Biochemist: The target is an HpcH/HpaI aldolase/citrate lyase domain-containing protein, with this sequence: MNAIKDAIKSGKTVVGTAGSPSVDVSLLADAGFDFVLFDTQHSAWEIKQLQPPIQAMRGKQTAPVVRVAANEAHQICFALDAGARGVIIPMVNTRAEAEAAVRACRYYPDGNRSNAGVRGEWGEFKTYRDYMDAVNKELLIVPMIETNQALGNLDAIASVPGVDVLLIGPSDLSIELGVPLDYACDTYQRALDKIAAAAAKHGIAAGMYFIPLGMDPNFFVQKGFKFFTMPWGPWAQAGIRNALAEIKR

The starting minibinder is: GKTIKEELDILEKKVNEFEKLAEKGDLDGFGELYEVAKLISKIHTRIMERLDNNIDEKETKKFEERLRKLYPRVQEAAIRLYRKTGLEEFYPPD

Folding the sequences together gives this model.
Amino acid sequence: MNAIKDAIKSGKTVVGTAGSPSVDVSLLADAGFDFVLFDTQHSAWEIKQLQPPIQAMRGKQTAPVVRVAANEAHQICFALDAGARGVIIPMVNTRAEAEAAVRACRYYPDGNRSNAGVRGEWGEFKTYRDYMDAVNKELLIVPMIETNQALGNLDAIASVPGVDVLLIGPSDLSIELGVPLDYACDTYQRALDKIAAAAAKHGIAAGMYFIPLGMDPNFFVQKGFKFFTMPWGPWAQAGIRNALAEIKR
Amino acid sequence: GKTIKEELDILEKKVNEFEKLAEKGDLDGFGELYEVAKLISKIHTRIMERLDNNIDEKETKKFEERLRKLYPRVQEAAIRLYRKTGLEEFYPPD
């Protein structure tokens, strides 16, 4: 029912890409990405714009994943009502904040998400209870780890029932560590090792919001990071260039 | 195989080539960026293995310092490549 969560639980590496208002996200979904990211924190997306493009992905294996702008229940609710199959919550620093995020994501008795009715985003169900139980089970919940405080609370955050991925915010984490954007340095890389170890200890996944420029995604896969995005633009442009080169003009 | 010093020498040559491709806005720069990224990750792994096992610590730290000086050049050139190819909306959302 949520292929991205099944893939993560099985230990498979999942690769998504960021969508934008200017692109038909169905093309990205049909290209084979595991998820399309809709960012409402640092992008042109307003959370109220998400329903039509997310609805266009309905029934596809590729999951719509939304990053909310803050750990606020109403933002999480809007993203989930739009049909997101996963939610990324920035700046989760403590157990209590991780617990609050999970409560906002899930229906009673596992949380207190407000009901907007069955909208077909998860398929059809005989009862509201069946729908709510399925959503509580299948939703992907992804707190971001991007501060010194979060690093000090890794076990506490990772132990919260419902947390599926510890997601590194590389830029903010590097800044908090005093090595801004220096992704190759020992200080930053050892922090990544701690995050991967905490995820493994608690039987959940590790990931990162993006792969830093000049770093190999397979290097991070080998460290245990199995959830991240790659930019689709350069891949598309190279494909078009190569196809055009085959035509005599 | 190659020593860490030899790999760093190779990396520096590739960074020089990458900087040239990025300055021209040449789409082949994305392939070179990938090759540079693979080599950076390989060298980093080898350096960390030595540091974790206290092997030739003084020399190994010089290799680490050399890698740390090359990495910002790769970052700056990659940003330039994205900008000059009209693809800056796709580089990581820092």

Structural biologist: Every structure and outcome here comes from computation, with nothing measured in an assay.

Biochemist: The first candidate is I40T. The binder's Ile40, in helix 2, only grazes target Gly214 and Met215. Is this likely to make the binder stickier?

Structural biologist: Yes, likely stickier, so it becomes the reference. Thr40 makes no lasting target contact. Elsewhere, binder Asp94 gains target Tyr209, while binder His44 loses target Ala184 and Gln189. These shifts don't clearly explain the gain.

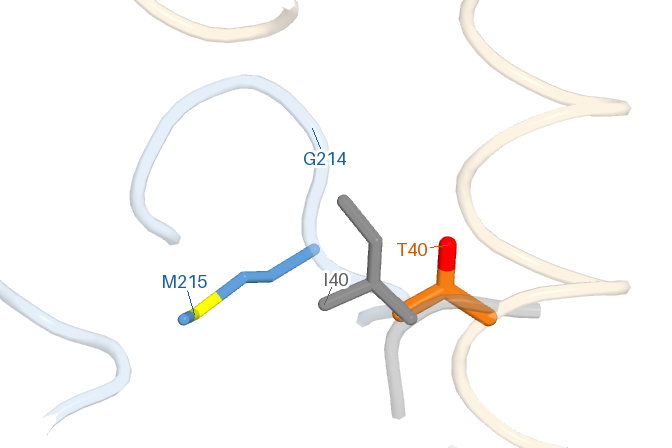
I40T near target Gly214 and Met215, with the old side chain gray, the new one orange and target residues blue. Here and below, any dashes link polar atoms that lie close in one sampled model; some don't hold up in repeat predictions, and the text doesn't count them.

Biochemist: I only have budget for variants that improve binding. Does L51I qualify? Binder Leu51, in helix 2, has no stable contact with the target.

Structural biologist: It doesn't; predicted binding goes down. Ile51 makes no stable contact either. Binder Asp94 loses a hydrogen bond to target Ser171, but the link to this substitution is unclear.

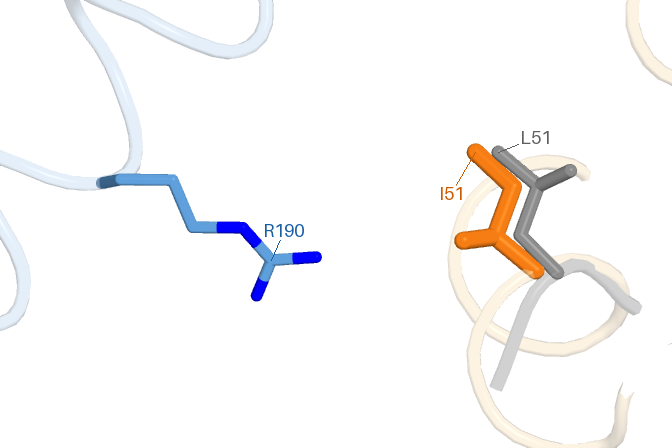
L51I near target Arg190, with the old binder overlaid on the new pose.

Biochemist: Suppose someone swaps in A37F+Y82D+F90I. Binder Ala37 rests against target Gly214, Met215 and Asp216, Tyr82 against Leu213 and Pro234, and Phe90 against Trp232, Gly233 and Pro234. Would that be an upgrade?

Structural biologist: No, a large predicted downgrade, with no reliable placement of the binder. Crowding at position 37 or the loss of aromatic packing could be responsible, but the effects can't be separated.

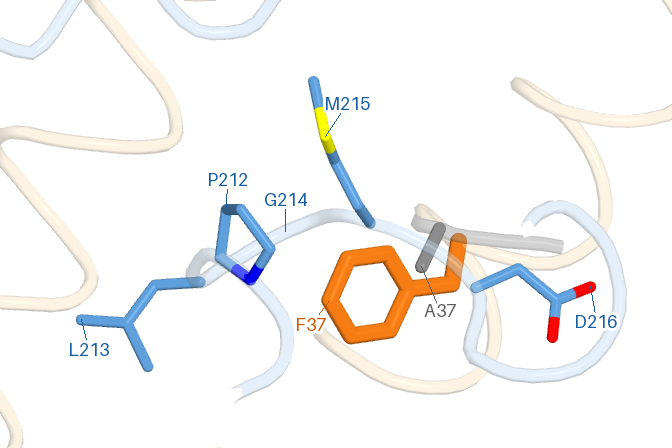
A37F overlaid on the earlier pose, beside target residues Pro212 through Asp216.

Biochemist: How would D94Y change engagement? The binder's terminal Asp94 hydrogen-bonds to target Arg67, Ser171 and Asp172 and touches Gly169, Pro170, Tyr209 and Phe210. It also sits near the like charges of Glu146 and Asp172.

Structural biologist: It weakens predicted engagement. Tyr94 keeps only packing against target Ser171 and Phe210. The small aspartate's hydrogen bonds probably outweigh the repulsion, and the bulky ring doesn't reproduce them.

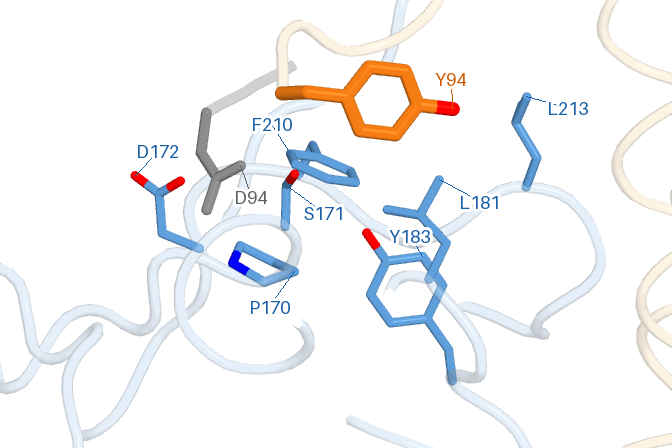
D94Y among target residues including Pro170, Ser171, Asp172 and Phe210.

Biochemist: What's your verdict on L33R+A37G+P92L: help, hindrance or neither? Binder Leu33 brushes target Gly214, Ala37 meets Gly214 through Asp216, and Pro92, in the tail, touches Tyr209.

Structural biologist: A major hindrance in the prediction, which gives no trustworthy complex. Glycine may destabilize helix 2, and losing proline may loosen the tail, but no single substitution can be blamed.

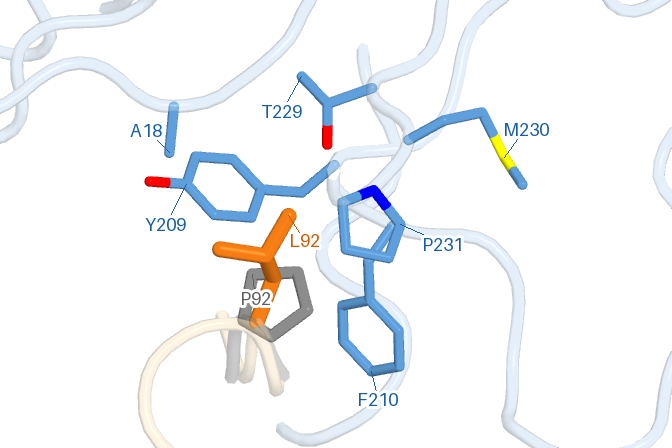
P92L near target Tyr209, Phe210 and Pro231.

Biochemist: Does D26L+D28Q+S41Y weaken or strengthen the grip? Binder Asp26 and Asp28 form salt bridges with target Arg241, and Ser41 lightly touches Asp216 and Phe219.

Structural biologist: It's predicted to weaken it. Leu26 loses contact, and Gln28 merely leans on Arg241. Tyr41 lies against target Asp216, Asn218 and Phe219 and hydrogen-bonds to Gln222. Losing the charge pairing plausibly costs more than that adds, though the tyrosine could itself be unfavorable.

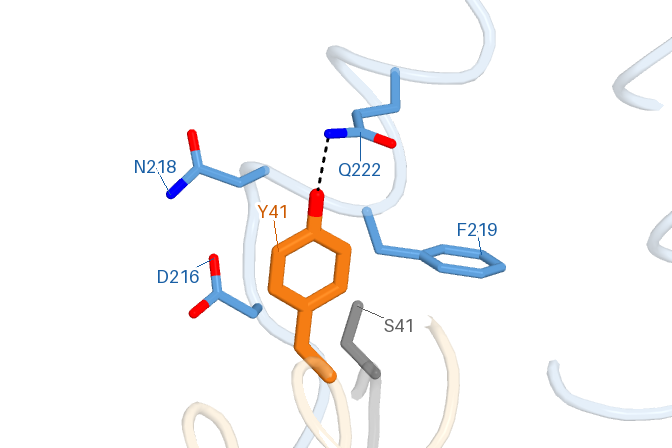
S41Y with target Asp216, Asn218, Phe219 and Gln222.

Biochemist: Binder Phe30, in helix 2, sits against target Pro234. Is F30E likely to make the binder stickier?

Structural biologist: No, likely less sticky. Glu30 hardly reaches Pro234, and binder Asp28 loses its salt bridge to target Arg241. An aromatic face probably suits the nonpolar proline ring better than a carboxylate does.

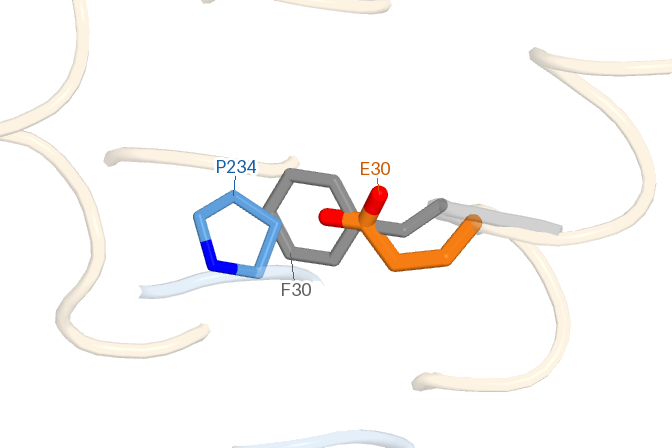
F30E beside target Pro234.

Biochemist: Does F30Y+K38M+L87V earn a place in my budget? Binder Phe30 contacts target Pro234, Lys38 skims Asp216, and the loop residue Leu87 contacts Pro234 and Gln237.

Structural biologist: It doesn't; predicted binding falls sharply, and the binder finds no convincing position. The substitutions at 30 and 87 might jointly disturb packing around Pro234, but there are no dependable contacts to check that against.

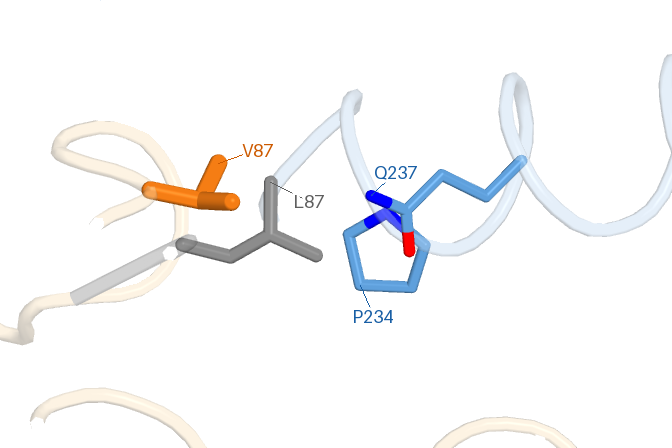
L87V near target Pro234 and Gln237.

Biochemist: Suppose we swap in H44L. Binder His44, in helix 2, now touches only target Phe219. Would that be an upgrade?

Structural biologist: Yes, a large predicted upgrade, and the new reference. Leu44 nestles against target Ala184, Gln189 and Phe219. Nearby, binder Ser41 gains a hydrogen bond to the backbone of target Asp216, Met48 reaches Gln189, and Leu51 reaches Asp186. Leucine probably fits this largely nonpolar patch better than polar histidine, letting the helix settle in.

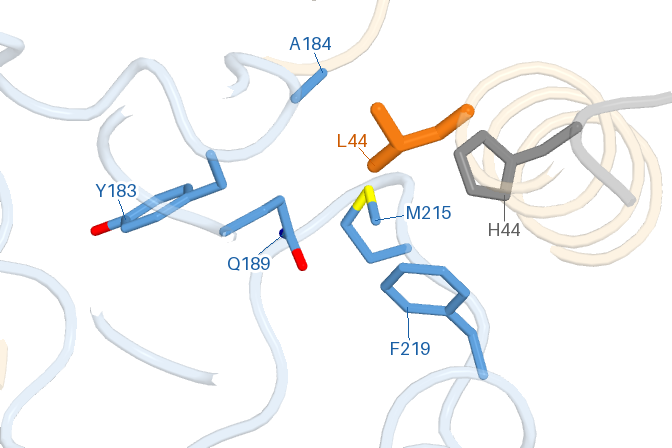
H44L among target Tyr183, Ala184, Gln189, Met215 and Phe219.

Biochemist: How would A37L change engagement? Binder Ala37, on the same helix, lies against target Gly214 and Met215.

Structural biologist: It greatly weakens predicted engagement. Leu37 adds contact with target Asp216, and binder Lys38 gains a salt bridge there. However, binder Leu27 loses target Gln237, and Phe30 loses Pro234. The larger side chain may wedge the helix away from those contacts.

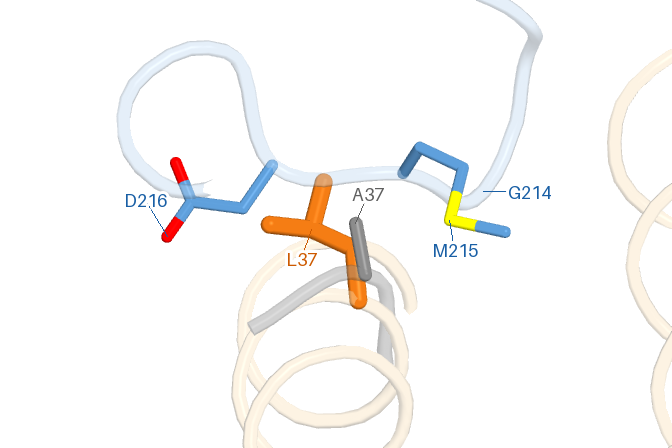
A37L against target Gly214, Met215 and Asp216.

Biochemist: What's your verdict on L51I in the current reference, where binder Leu51 touches target Asp186?

Structural biologist: Neither help nor hindrance in the prediction, so the reference stays. Ile51 keeps that contact. The same substitution is unfavorable in the earlier background, so its effect seems to depend on context.

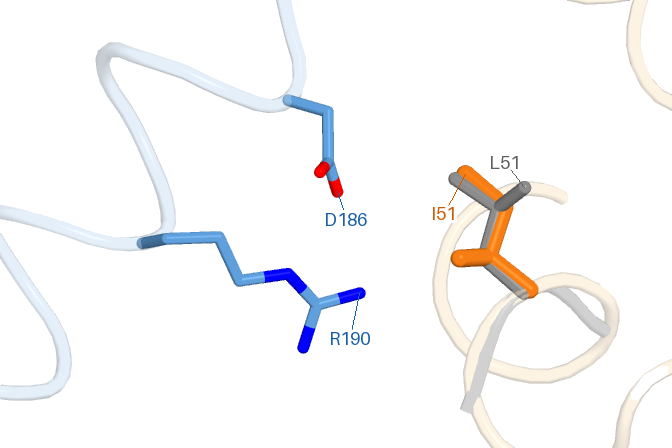
L51I near target Asp186 and Arg190.

Biochemist: Does L87D weaken or strengthen the grip? Binder Leu87 lies along target Gly233, Pro234 and Gln237.

Structural biologist: Neither; the predicted grip is essentially unchanged, and we keep leucine. Asp87 retains only Pro234. Binder Tyr82 and Phe90 pick up target Pro231, and Tyr91 hydrogen-bonds to the backbone of target Leu213, so the neighbors may compensate.

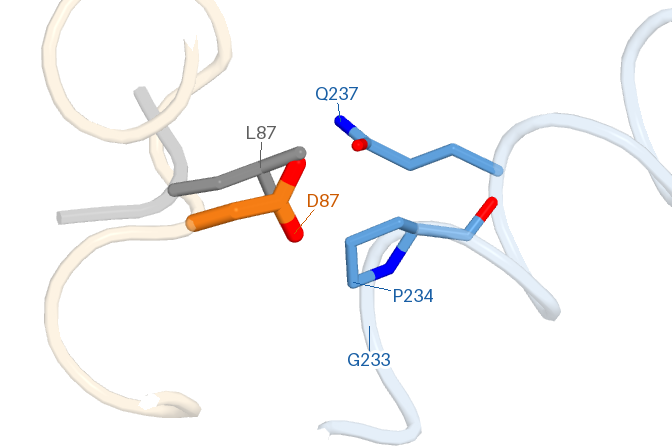
L87D beside target Gly233, Pro234 and Gln237.

Biochemist: Is S41Y+M48K+F90W likely to make the binder stickier? Binder Ser41 bonds to the backbone of target Asp216 and touches Phe219, Met48 meets Gln189, and Phe90 covers Trp232 through Pro234.

Structural biologist: No, likely much less sticky. Trp90 keeps the same partners, and Tyr41 again reaches target Gln222 but gives up the backbone bond. Lys48 loses contact, and binder Leu44 separates from target Ala184 and Gln189. Disruption along helix 2 is a plausible cause, though no substitution is isolated.

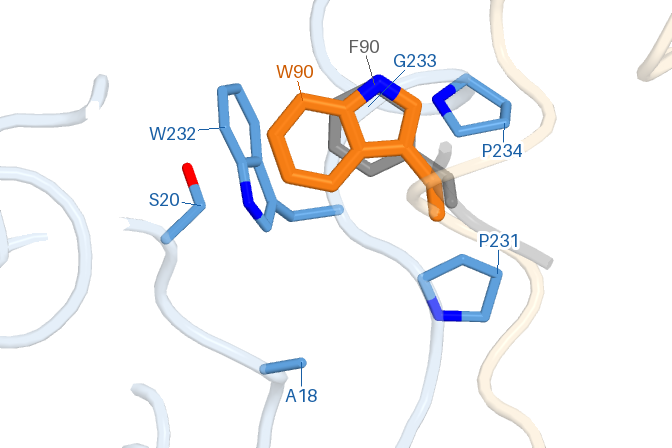
F90W near target Pro231, Trp232, Gly233 and Pro234.

Biochemist: Does A37S+E64H+P93H qualify for my budget? Binder Ala37 touches target Gly214 and Met215, Glu64 in helix 3 hydrogen-bonds to the backbone of Asp186, and Pro93 has no consistent partner.

Structural biologist: It qualifies; predicted binding goes up, making this the reference. Ser37 keeps alanine's contacts. His64 hydrogen-bonds to the backbone of target Ala184 and rests against Cys185 and Asp186, while His93 just brushes His42, Tyr209 and Phe210. Removing a negative charge near Asp186 may help, but the credit belongs to the combination.

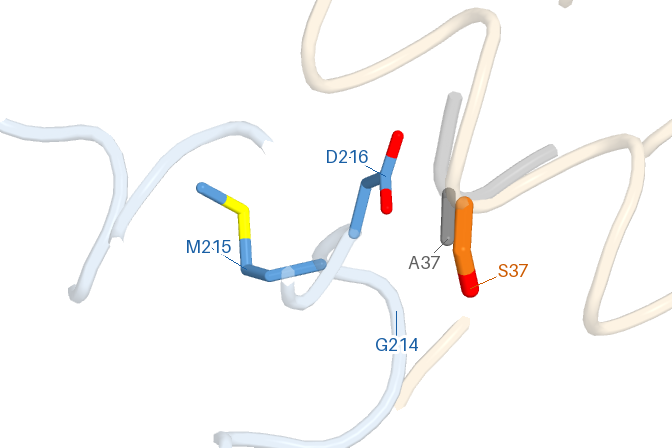
A37S beside target Gly214, Met215 and Asp216.

Biochemist: Which design is best overall?

Structural biologist: That one, carrying A37S+I40T+H44L+E64H+P93H. Its modelled interface is confident, and its predicted binding is far better than the starting design's. Its sequence is: GKTIKEELDILEKKVNEFEKLAEKGDLDGFGELYEVSKLTSKILTRIMERLDNNIDEKETKKFHERLRKLYPRVQEAAIRLYRKTGLEEFYPHD

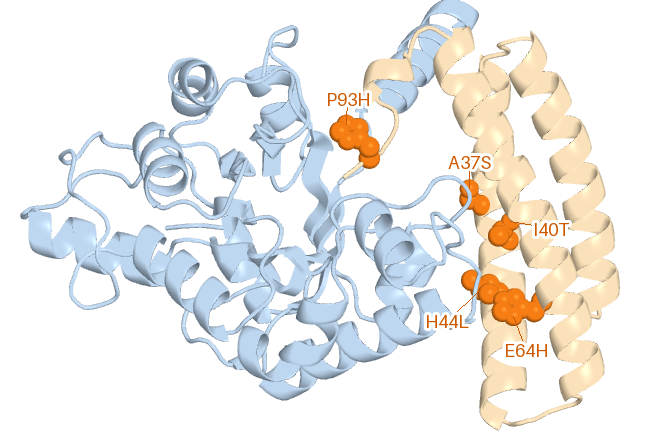
The final complex, with the target pale blue, the binder pale orange and side chains that differ from the start as orange spheres.

Biochemist: So what does this target want from a binder?

Structural biologist: Along helix 2, the predictions most clearly favor leucine at 44 against target Ala184, Gln189 and Phe219, a small residue at 37 against Gly214 and Met215, and phenylalanine at 30 against Pro234. Threonine beats isoleucine at 40. In the tail, they favor aspartate at 94, hydrogen-bonding around target Ser171.

With less direct evidence, they support serine at 41, histidine at 64 and acidic residues facing target Arg241. Binder Tyr71, Tyr82 and Phe90 supply aromatic packing, while Asp52 and Arg68 pair with target Arg190 and Asp182, though none of these is varied alone. Position 87 appears more forgiving.

The predictions argue against bulk at 37 or 94 and a negative charge at 30, and against accepting new local contacts at the cost of established ones elsewhere.